# Editing a minibinder against 5-hydroxyisourate hydrolase

The starting design was a 63-residue minibinder that laid four strands against its target, 5-hydroxyisourate hydrolase from Pseudomonadota.

Target sequence: MAKAWLRMCLGALLVLLSSQPCVADDNPLSVHVLNTTTGLPSANVSVTLDKKIDGHWQPLAQALTDAQGRVKQLYPAQQAMQSGVYRVTFQTGQWFEQRGEKTFFPEASVVFSVDGTVAHYHIPLLISPYGYSTYRGN

Starting design: MTDEEKIELAYEEAKKRGLTPLRVYNDEEAGIIVLIAKNPKASFVILVDEEGEIEVIEFPYKQ

Backbone model:
């Protein structure tokens, strides 16, 4: 039973997969959250993505960071990322509160521009209860 | 600059500042080594880029 379906799926899927690159890492937007106090990634941070359209933020996606503090595929699946201005919002106040810590910041946002010259954007966030920072390499 | 050279620079910077390293990350997409380190009053993030430029960001434990 399992061997038969695997062979049939592999045969048909091999033709389809050989014409399709690996899908898991082709999403144009990822984020990563690091807790600077502990040096550890922040799992289960709620993250939202908005795009600025006609002067207004329009929601596009939401997710939770995984055990490594990442959302690997934040952009809506099977869509090319359009040029424009985007905002990623991290619910870091909620995250700290659940751990019994107070923070001055109820959330942290990173606004960035997409100009179509780069296939993948990565937005890192460094957090503590009293400050946050981001960076972009050259 | 190699990742190993960037990591060495990050650890040297932490040592100069009397910081205890906690964890190092290689942000390969950015070409940035991220070293998180601390002293009794604050955490620090030491960023080393492809050119060996160093940025240090302080995160105090209390206001």
């Amino acid at each position: 039973m399992a061997k038969a379906w695997l062979r049939m799926c592999l045969g048909a899927l091999l033709v389809l997969l050989s014409s399709q690159p690996c899908v898991a890492d082709d999403n144009p937007l990822s984020v990563h959250v690091l807790n600077t106090t502990t040096g550890l990634p922040s799992a289960n941070v709620s993250v939202t993505l908005d795009k600025k359209i006609d002067g207004h933020w329009q929601p596009l996606a939401q997710a939770l960071t995984d055990a490594q503090g990442r959302v690997k595929q934040l952009y809506p699946a099977q869509q090319a990322m359009q040029s424009g201005v985007y905002r990623v919002t991290f619910q870091t106040g909620q995250w700290f509160e659940q751990r019994g810590e107070k923070t001055f910041f109820p959330e942290a946002s990173v606004v960035f521009s997409v100009d179509g010259t780069v296939a993948h954007y990565h937005i890192p966030l460094l957090i503590s209860p009293y400050g946050y920072s981001t960076y972009r390499g050259n | 600059m190699t990742d190993e050279e960037k990591i060495e620079l990050a650890y040297e910077e932490a040592k100069k500042r009397g910081l205890t390293p906690l964890r190092v990350y290689n942000d390969e997409e950015a070409g940035i080594i991220v070293l998180i380190a601390k002293n009794p009053k604050a955490s620090f993030v030491i960023l080393v880029d492809e050119e060996g430029e160093i940025e240090v960001i302080e995160f105090p434990y209390k206001q």

All structures and outcomes here are model predictions, not laboratory measurements.

The binder's Ile32, Val34 and Leu47 gathered around target Tyr135, to which Asp27 made a hydrogen bond. Nearby, Glu29 bonded to target His120. Tyr25 and Ile36 covered target Leu34, while Val45 and Phe59 lay against target Thr36 and Leu126.

Each mutant carried two edits to the binder and was compared with the parent sequence, meaning the best design up to that point. Residues belong to the binder unless marked as the target's.

## Serine in place of Ile36, valine in place of Leu47

Ile36, on the second strand, rested on target Leu34, Thr36 and Gly39. Leu47, on the third, met target Tyr135.

The modelled interaction got weaker, and both edits were dropped. The shorter side chains only grazed their former partners, and Ser43 lost its hydrogen bond to the target backbone. New polar contacts elsewhere apparently could not repay the lost hydrophobic packing.

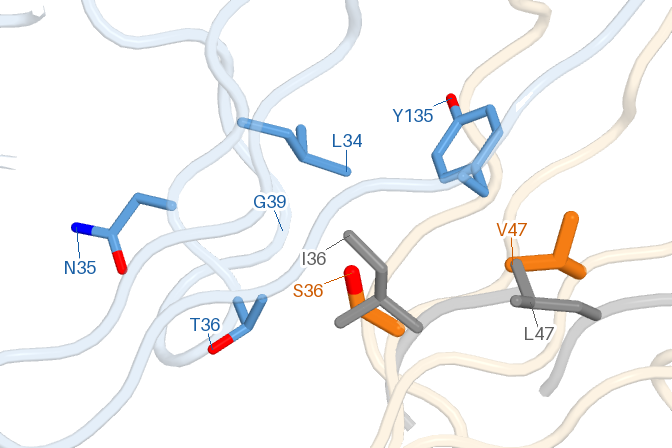
Serine in place of Ile36 and valine in place of Leu47 near target Leu34, Thr36 and Tyr135, with old side chains gray, new ones orange and target residues blue. The close-ups each come from a single predicted structure, whose polar contacts are dashed; the description keeps to bonds found in a majority of the models.

## Phenylalanine in place of Leu22, leucine in place of Phe59

Leu22, on the first strand, brushed target Thr37, Thr38 and Gly39. Phe59, on the fourth, spanned target Thr36, Leu126, Ser128, Gly131 and Tyr132.

This mutant scored below the parent sequence and was set aside. Phe22 settled against target Thr38, but Leu59 kept only target Thr36. Leucine, though hydrophobic, probably lacked the breadth to cover the ring's patch.

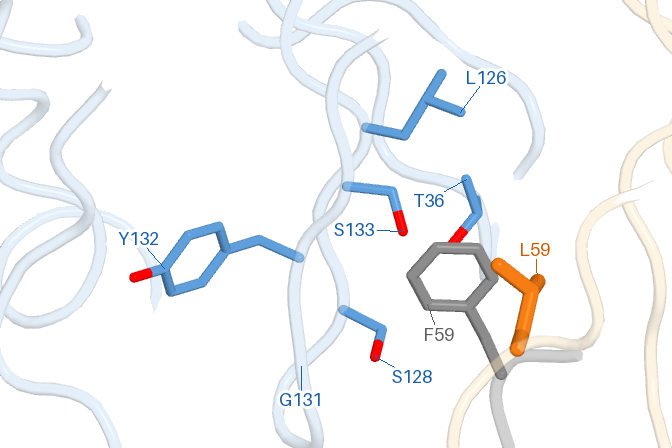
Leucine in place of Phe59, with target Thr36, Leu126 and Tyr132.

## Serine in place of Thr2, methionine in place of Ile32

Thr2, near the amino terminus, had no lasting target contact. Ile32, on the second strand, touched target Tyr135 and Gly137.

The pair brought a predicted gain and entered the parent sequence. Ser2 stayed clear of the target, Met32 retained target Tyr135, and Asp27 added a hydrogen bond to target His122. Flexible methionine may have let its neighbours settle better, although neither edit was tested alone.

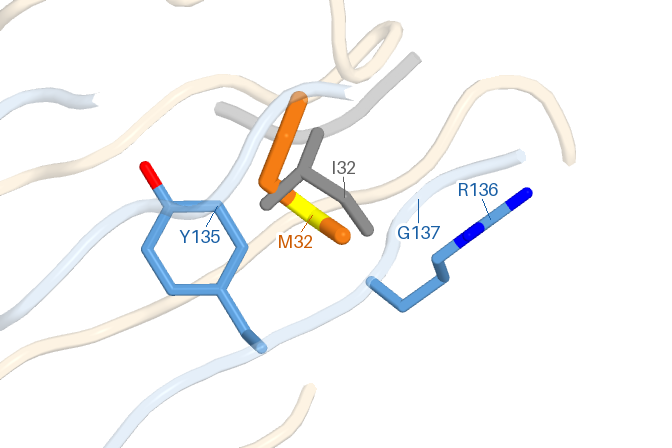
Methionine in place of Ile32, with target Tyr135, Arg136 and Gly137.

## Arginine in place of Lys38, lysine in place of Glu51

Neither Lys38, on the second strand, nor Glu51, in a loop, engaged the target consistently.

The prediction was essentially unchanged, and the parent sequence stood. The new residues also stayed off the interface, which probably explains why even a charge reversal was tolerated.

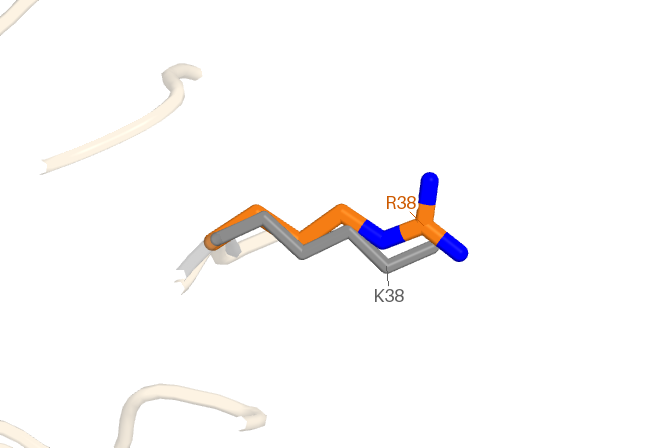
Arginine in place of Lys38, with no target residue near enough to draw.

## Lysine in place of Val34, glutamine in place of Tyr61

Val34, on the second strand, leaned on target Tyr135. Tyr61, in the tail, by now only skimmed target Thr37 and Tyr130.

A large predicted loss ruled this mutant out. The model could not place it reliably, leaving no contacts to interpret. A charged lysine within the hydrophobic cluster around target Tyr135 was a plausible cause, since burying an unpaired charge is costly.

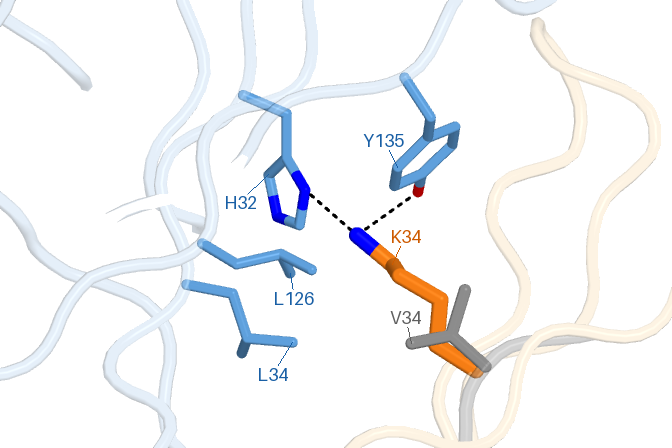
Lysine in place of Val34, with target Leu34, Leu126 and Tyr135.

## Arginine in place of Asp27, aspartate in place of Glu29

Asp27, on the first strand, hydrogen-bonded to target His122 and Tyr135. In the following loop, Glu29 bonded to target Ser30 and His120 and formed a salt bridge with target Arg70.

The mutant scored far below the parent sequence and was discarded. No dependable binding arrangement emerged. Arginine would bring positive charge toward target Arg70, while the shorter aspartate might not reach glutamate's partners.

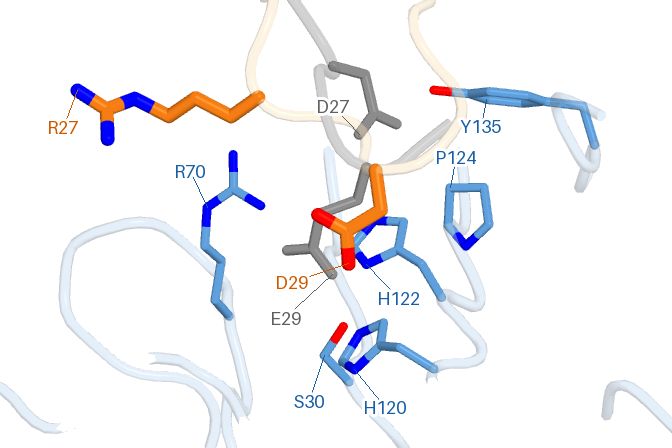
Arginine in place of Asp27 and aspartate in place of Glu29, with target Arg70, His120, His122 and Tyr135.

## Methionine in place of Tyr25, threonine in place of Phe59

Tyr25, on the first strand, covered target Leu34 and bonded to the backbone of target Gly39. Phe59 filled its patch between target Thr36 and Tyr132.

The modelled interaction became much weaker, so neither edit was kept. Met25 touched target His32 and Leu34 but had no hydroxyl for the backbone bond. Thr59 scarcely reached target Ser128 and Gly131. Losing either ring could have contributed.

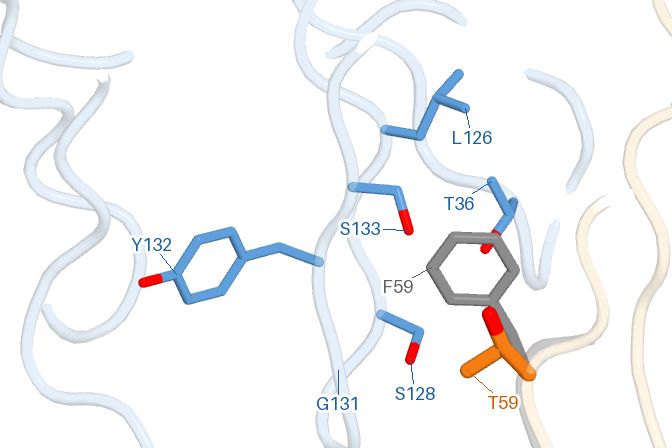
Threonine in place of Phe59, with target Thr36, Leu126, Ser128 and Gly131.

## Glycine in place of Asn39, phenylalanine in place of Tyr61

Asn39 sat in a loop with no regular target partner, and Tyr61 lightly touched target Thr37 and Tyr130.

This mutant scored above the parent sequence and replaced it. Neither new residue held a target contact, and Arg23 lost its packing against target Leu40, so the contacts did not explain the gain. Glycine may have eased the loop's backbone geometry.

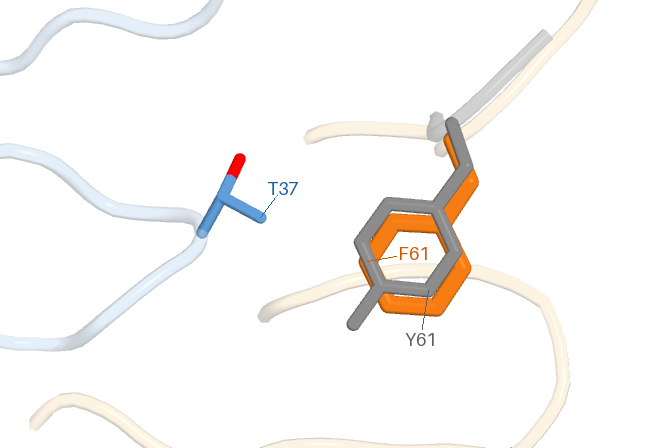
Phenylalanine in place of Tyr61, with target Thr37.

## Tryptophan in place of Tyr25, serine in place of Phe59

Tyr25 still lay over target Leu34 and Gly39, and Phe59 over the patch around target Leu126.

The predicted loss was large, and the parent sequence was retained. Trp25 spread across target His32, Leu34 and Pro41 but gave up the backbone bond. Ser59 hydrogen-bonded to target Thr36, probably a poor exchange for a whole ring's packing.

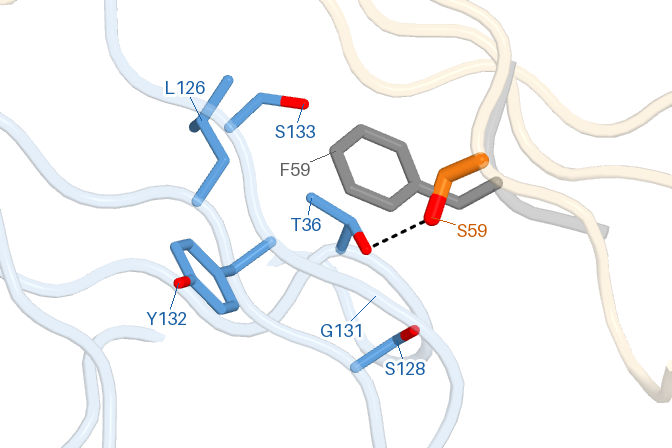
Serine in place of Phe59, with target Thr36, Leu126 and Tyr132.

## Alanine in place of Asp27, arginine in place of Phe59

Asp27 linked target His122 and Tyr135, while Phe59 covered the uncharged surface around target Leu126.

Scoring far below the parent sequence, this mutant was dropped. Its position on the target was uncertain. Alanine could not make aspartate's hydrogen bonds, and arginine put a charge where a nonpolar ring had been, so both sites may have suffered.

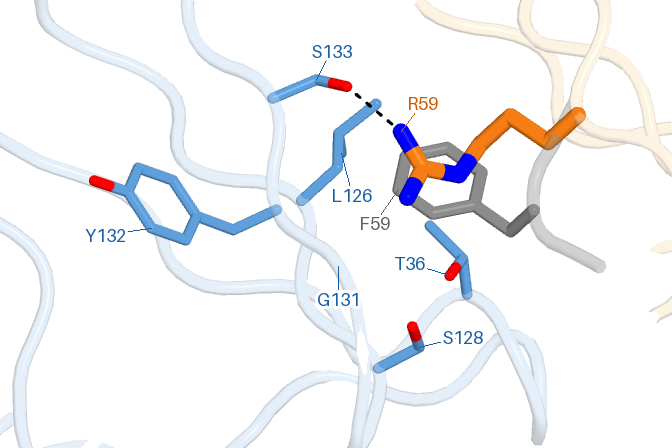
Arginine in place of Phe59, with target Thr36, Leu126 and Tyr132.

## Aspartate in place of Leu22, phenylalanine in place of Leu47

Leu22 lay at the fringe, grazing target Thr37 to Gly39, and Leu47 pressed against target Tyr135.

The modelled interaction weakened sharply, and the edits went no further. Asp22 remained marginal. Phe47 reached target Leu126 as well as Tyr135, while Ile57 lost target Ser133. The ring may have crowded the interface, or aspartate, which favors strands poorly, may have unsettled the binder.

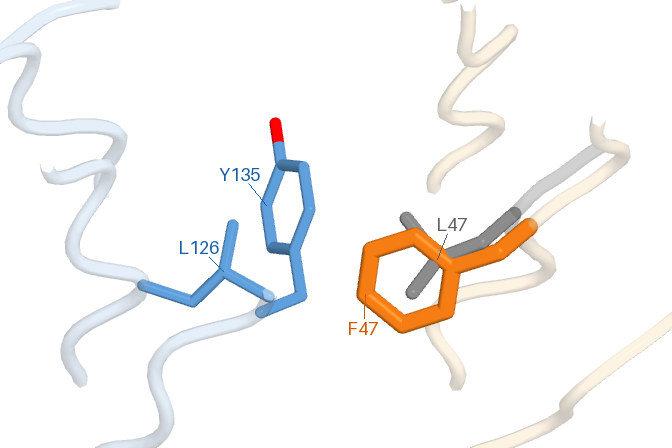
Phenylalanine in place of Leu47, with target Leu126 and Tyr135.

## Valine in place of Ala30, proline in place of Leu47

Both Ala30, in a loop, and the strand residue Leu47 touched target Tyr135.

The result was a large predicted loss, and the mutant was rejected. The model found no convincing placement. Proline lacks the backbone NH used in strand pairing and could have disrupted the sheet, while valine may have crowded the loop.

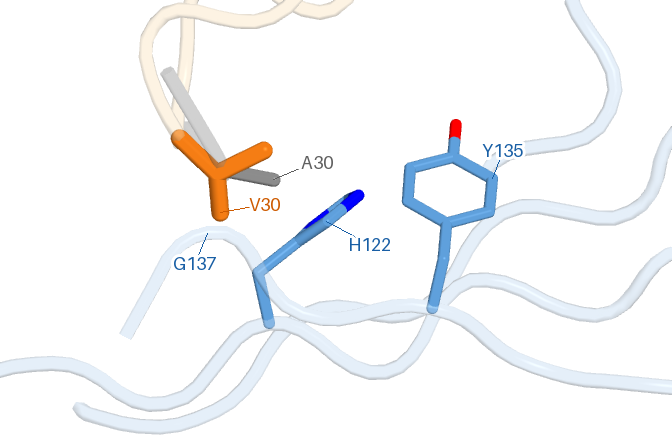
Valine in place of Ala30, with target His122, Tyr135 and Gly137.

## Glutamate in place of Leu22, threonine in place of Phe59

Leu22 made only glancing contact near target Thr38, whereas Phe59 packed broadly from target Thr36 to Tyr132.

This pair scored far below the parent sequence, which stayed in place. Glu22 just reached target Thr37, and Thr59 only skimmed target Ser128, Tyr130 and Gly131. Tyr25 and Glu29 each lost a hydrogen bond, although Tyr25 and Lys38 found new ones. As before, threonine seemed too small to replace the ring.

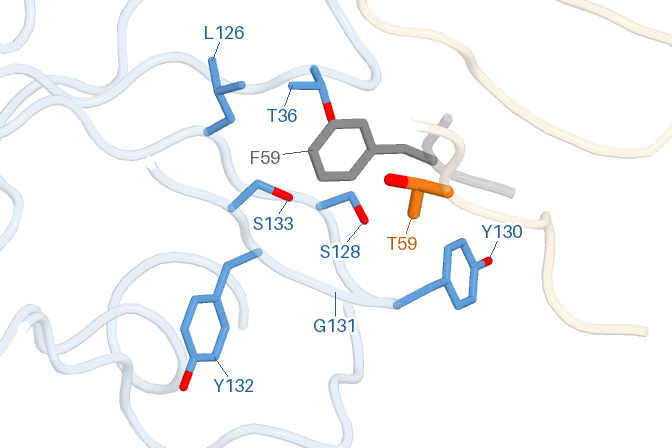
Threonine in place of Phe59, with target Leu126, Ser128, Tyr130 and Gly131.

## Histidine in place of Glu29, leucine in place of Ser43

Glu29 engaged target Ser30, Arg70, His120 and His122. Ser43, on the third strand, bonded to the backbone of target Thr36.

The modelled interaction got much weaker, and both edits were abandoned. No trustworthy complex was predicted. Histidine could not supply the negative charge for the salt bridge, and leucine put bulk where a small hydroxyl had fitted. Either might have been enough.

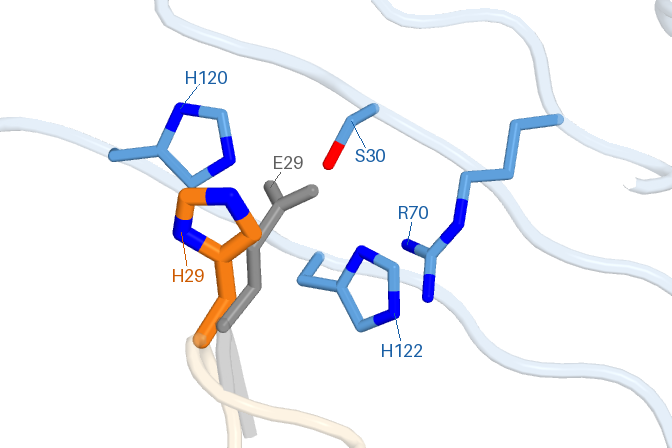
Histidine in place of Glu29, laid onto the earlier design's pose, with target Ser30, Arg70, His120 and His122.

## Histidine in place of Leu22, alanine in place of Lys38

Leu22 brushed target Thr37 to Gly39, and Lys38 lightly touched target Thr37.

A large predicted loss left the parent sequence unchanged. Neither new residue kept a target contact. Farther away, Asp27 and Val34 stopped packing against target Tyr135, and Ser43 against target Thr36. Such marginal positions did not readily explain the loss, though the binder may have shifted.

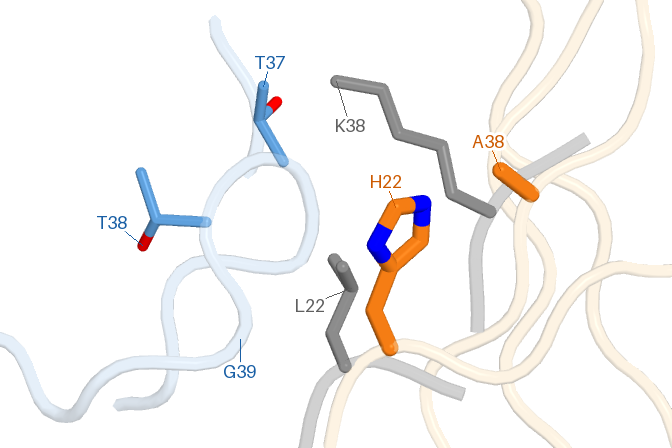
Histidine in place of Leu22 and alanine in place of Lys38, with target Thr37, Thr38 and Gly39.

## Arginine in place of Lys6, threonine in place of Ala37

Lys6, in the helix, and Ala37, on the second strand, both lacked steady target contacts.

The modelled interaction got stronger, and both edits were kept. The new residues stayed off the target, but Ala30 gained a backbone-to-backbone hydrogen bond with target Gly137. Threonine suits strands and may have steadied the sheet, though its effect could not be separated from arginine's.

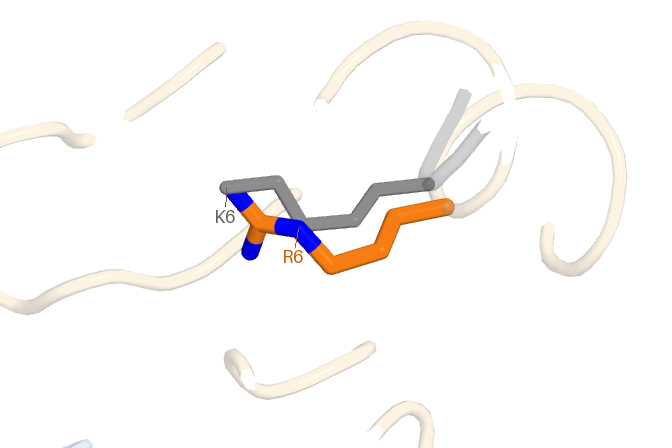
Arginine in place of Lys6, with no target residue near enough to draw.

## The final design

That last mutant was the best overall, scoring far above the starting design with a confidently predicted interface. It carried Ser2, Arg6, Met32, Thr37, Gly39 and Phe61, of which only Met32 steadily touched the target.

Final design: MSDEERIELAYEEAKKRGLTPLRVYNDEEAGMIVLITKGPKASFVILVDEEGEIEVIEFPFKQ

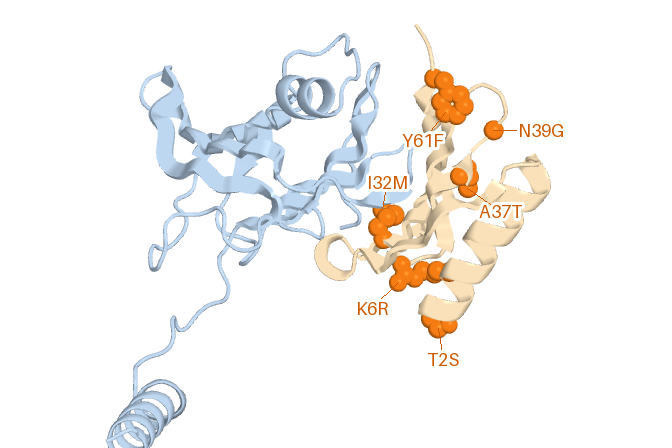
The final complex, with the target pale blue, the binder pale orange and side chains that differ from the start as orange spheres.

## What this target wants from a binder

Because edits came in pairs, preferences at single positions remain inferences. The predictions favored a broad aromatic ring at binder position 59, over target Thr36, Leu126 and Tyr132. Every mutant replacing that phenylalanine lost ground.

Around target Tyr135, they favored the modest nonpolar side chains of Ala30, Met32, Val34 and Leu47. Beside these, the acidic Asp27 and Glu29 suited target His122, His120 and Arg70. Tyr25 and Ile36 covered target Leu34, and the hydroxyls of Tyr25 and Ser43 bonded to the target backbone.

The predictions argued against shrinking the packing residues, putting charge among them, disturbing the acidic pair or placing proline in a strand. Leu22 also seemed best left alone despite its slight contacts. The predicted gains came from preserving this interface while making mild edits at its edge or away from it.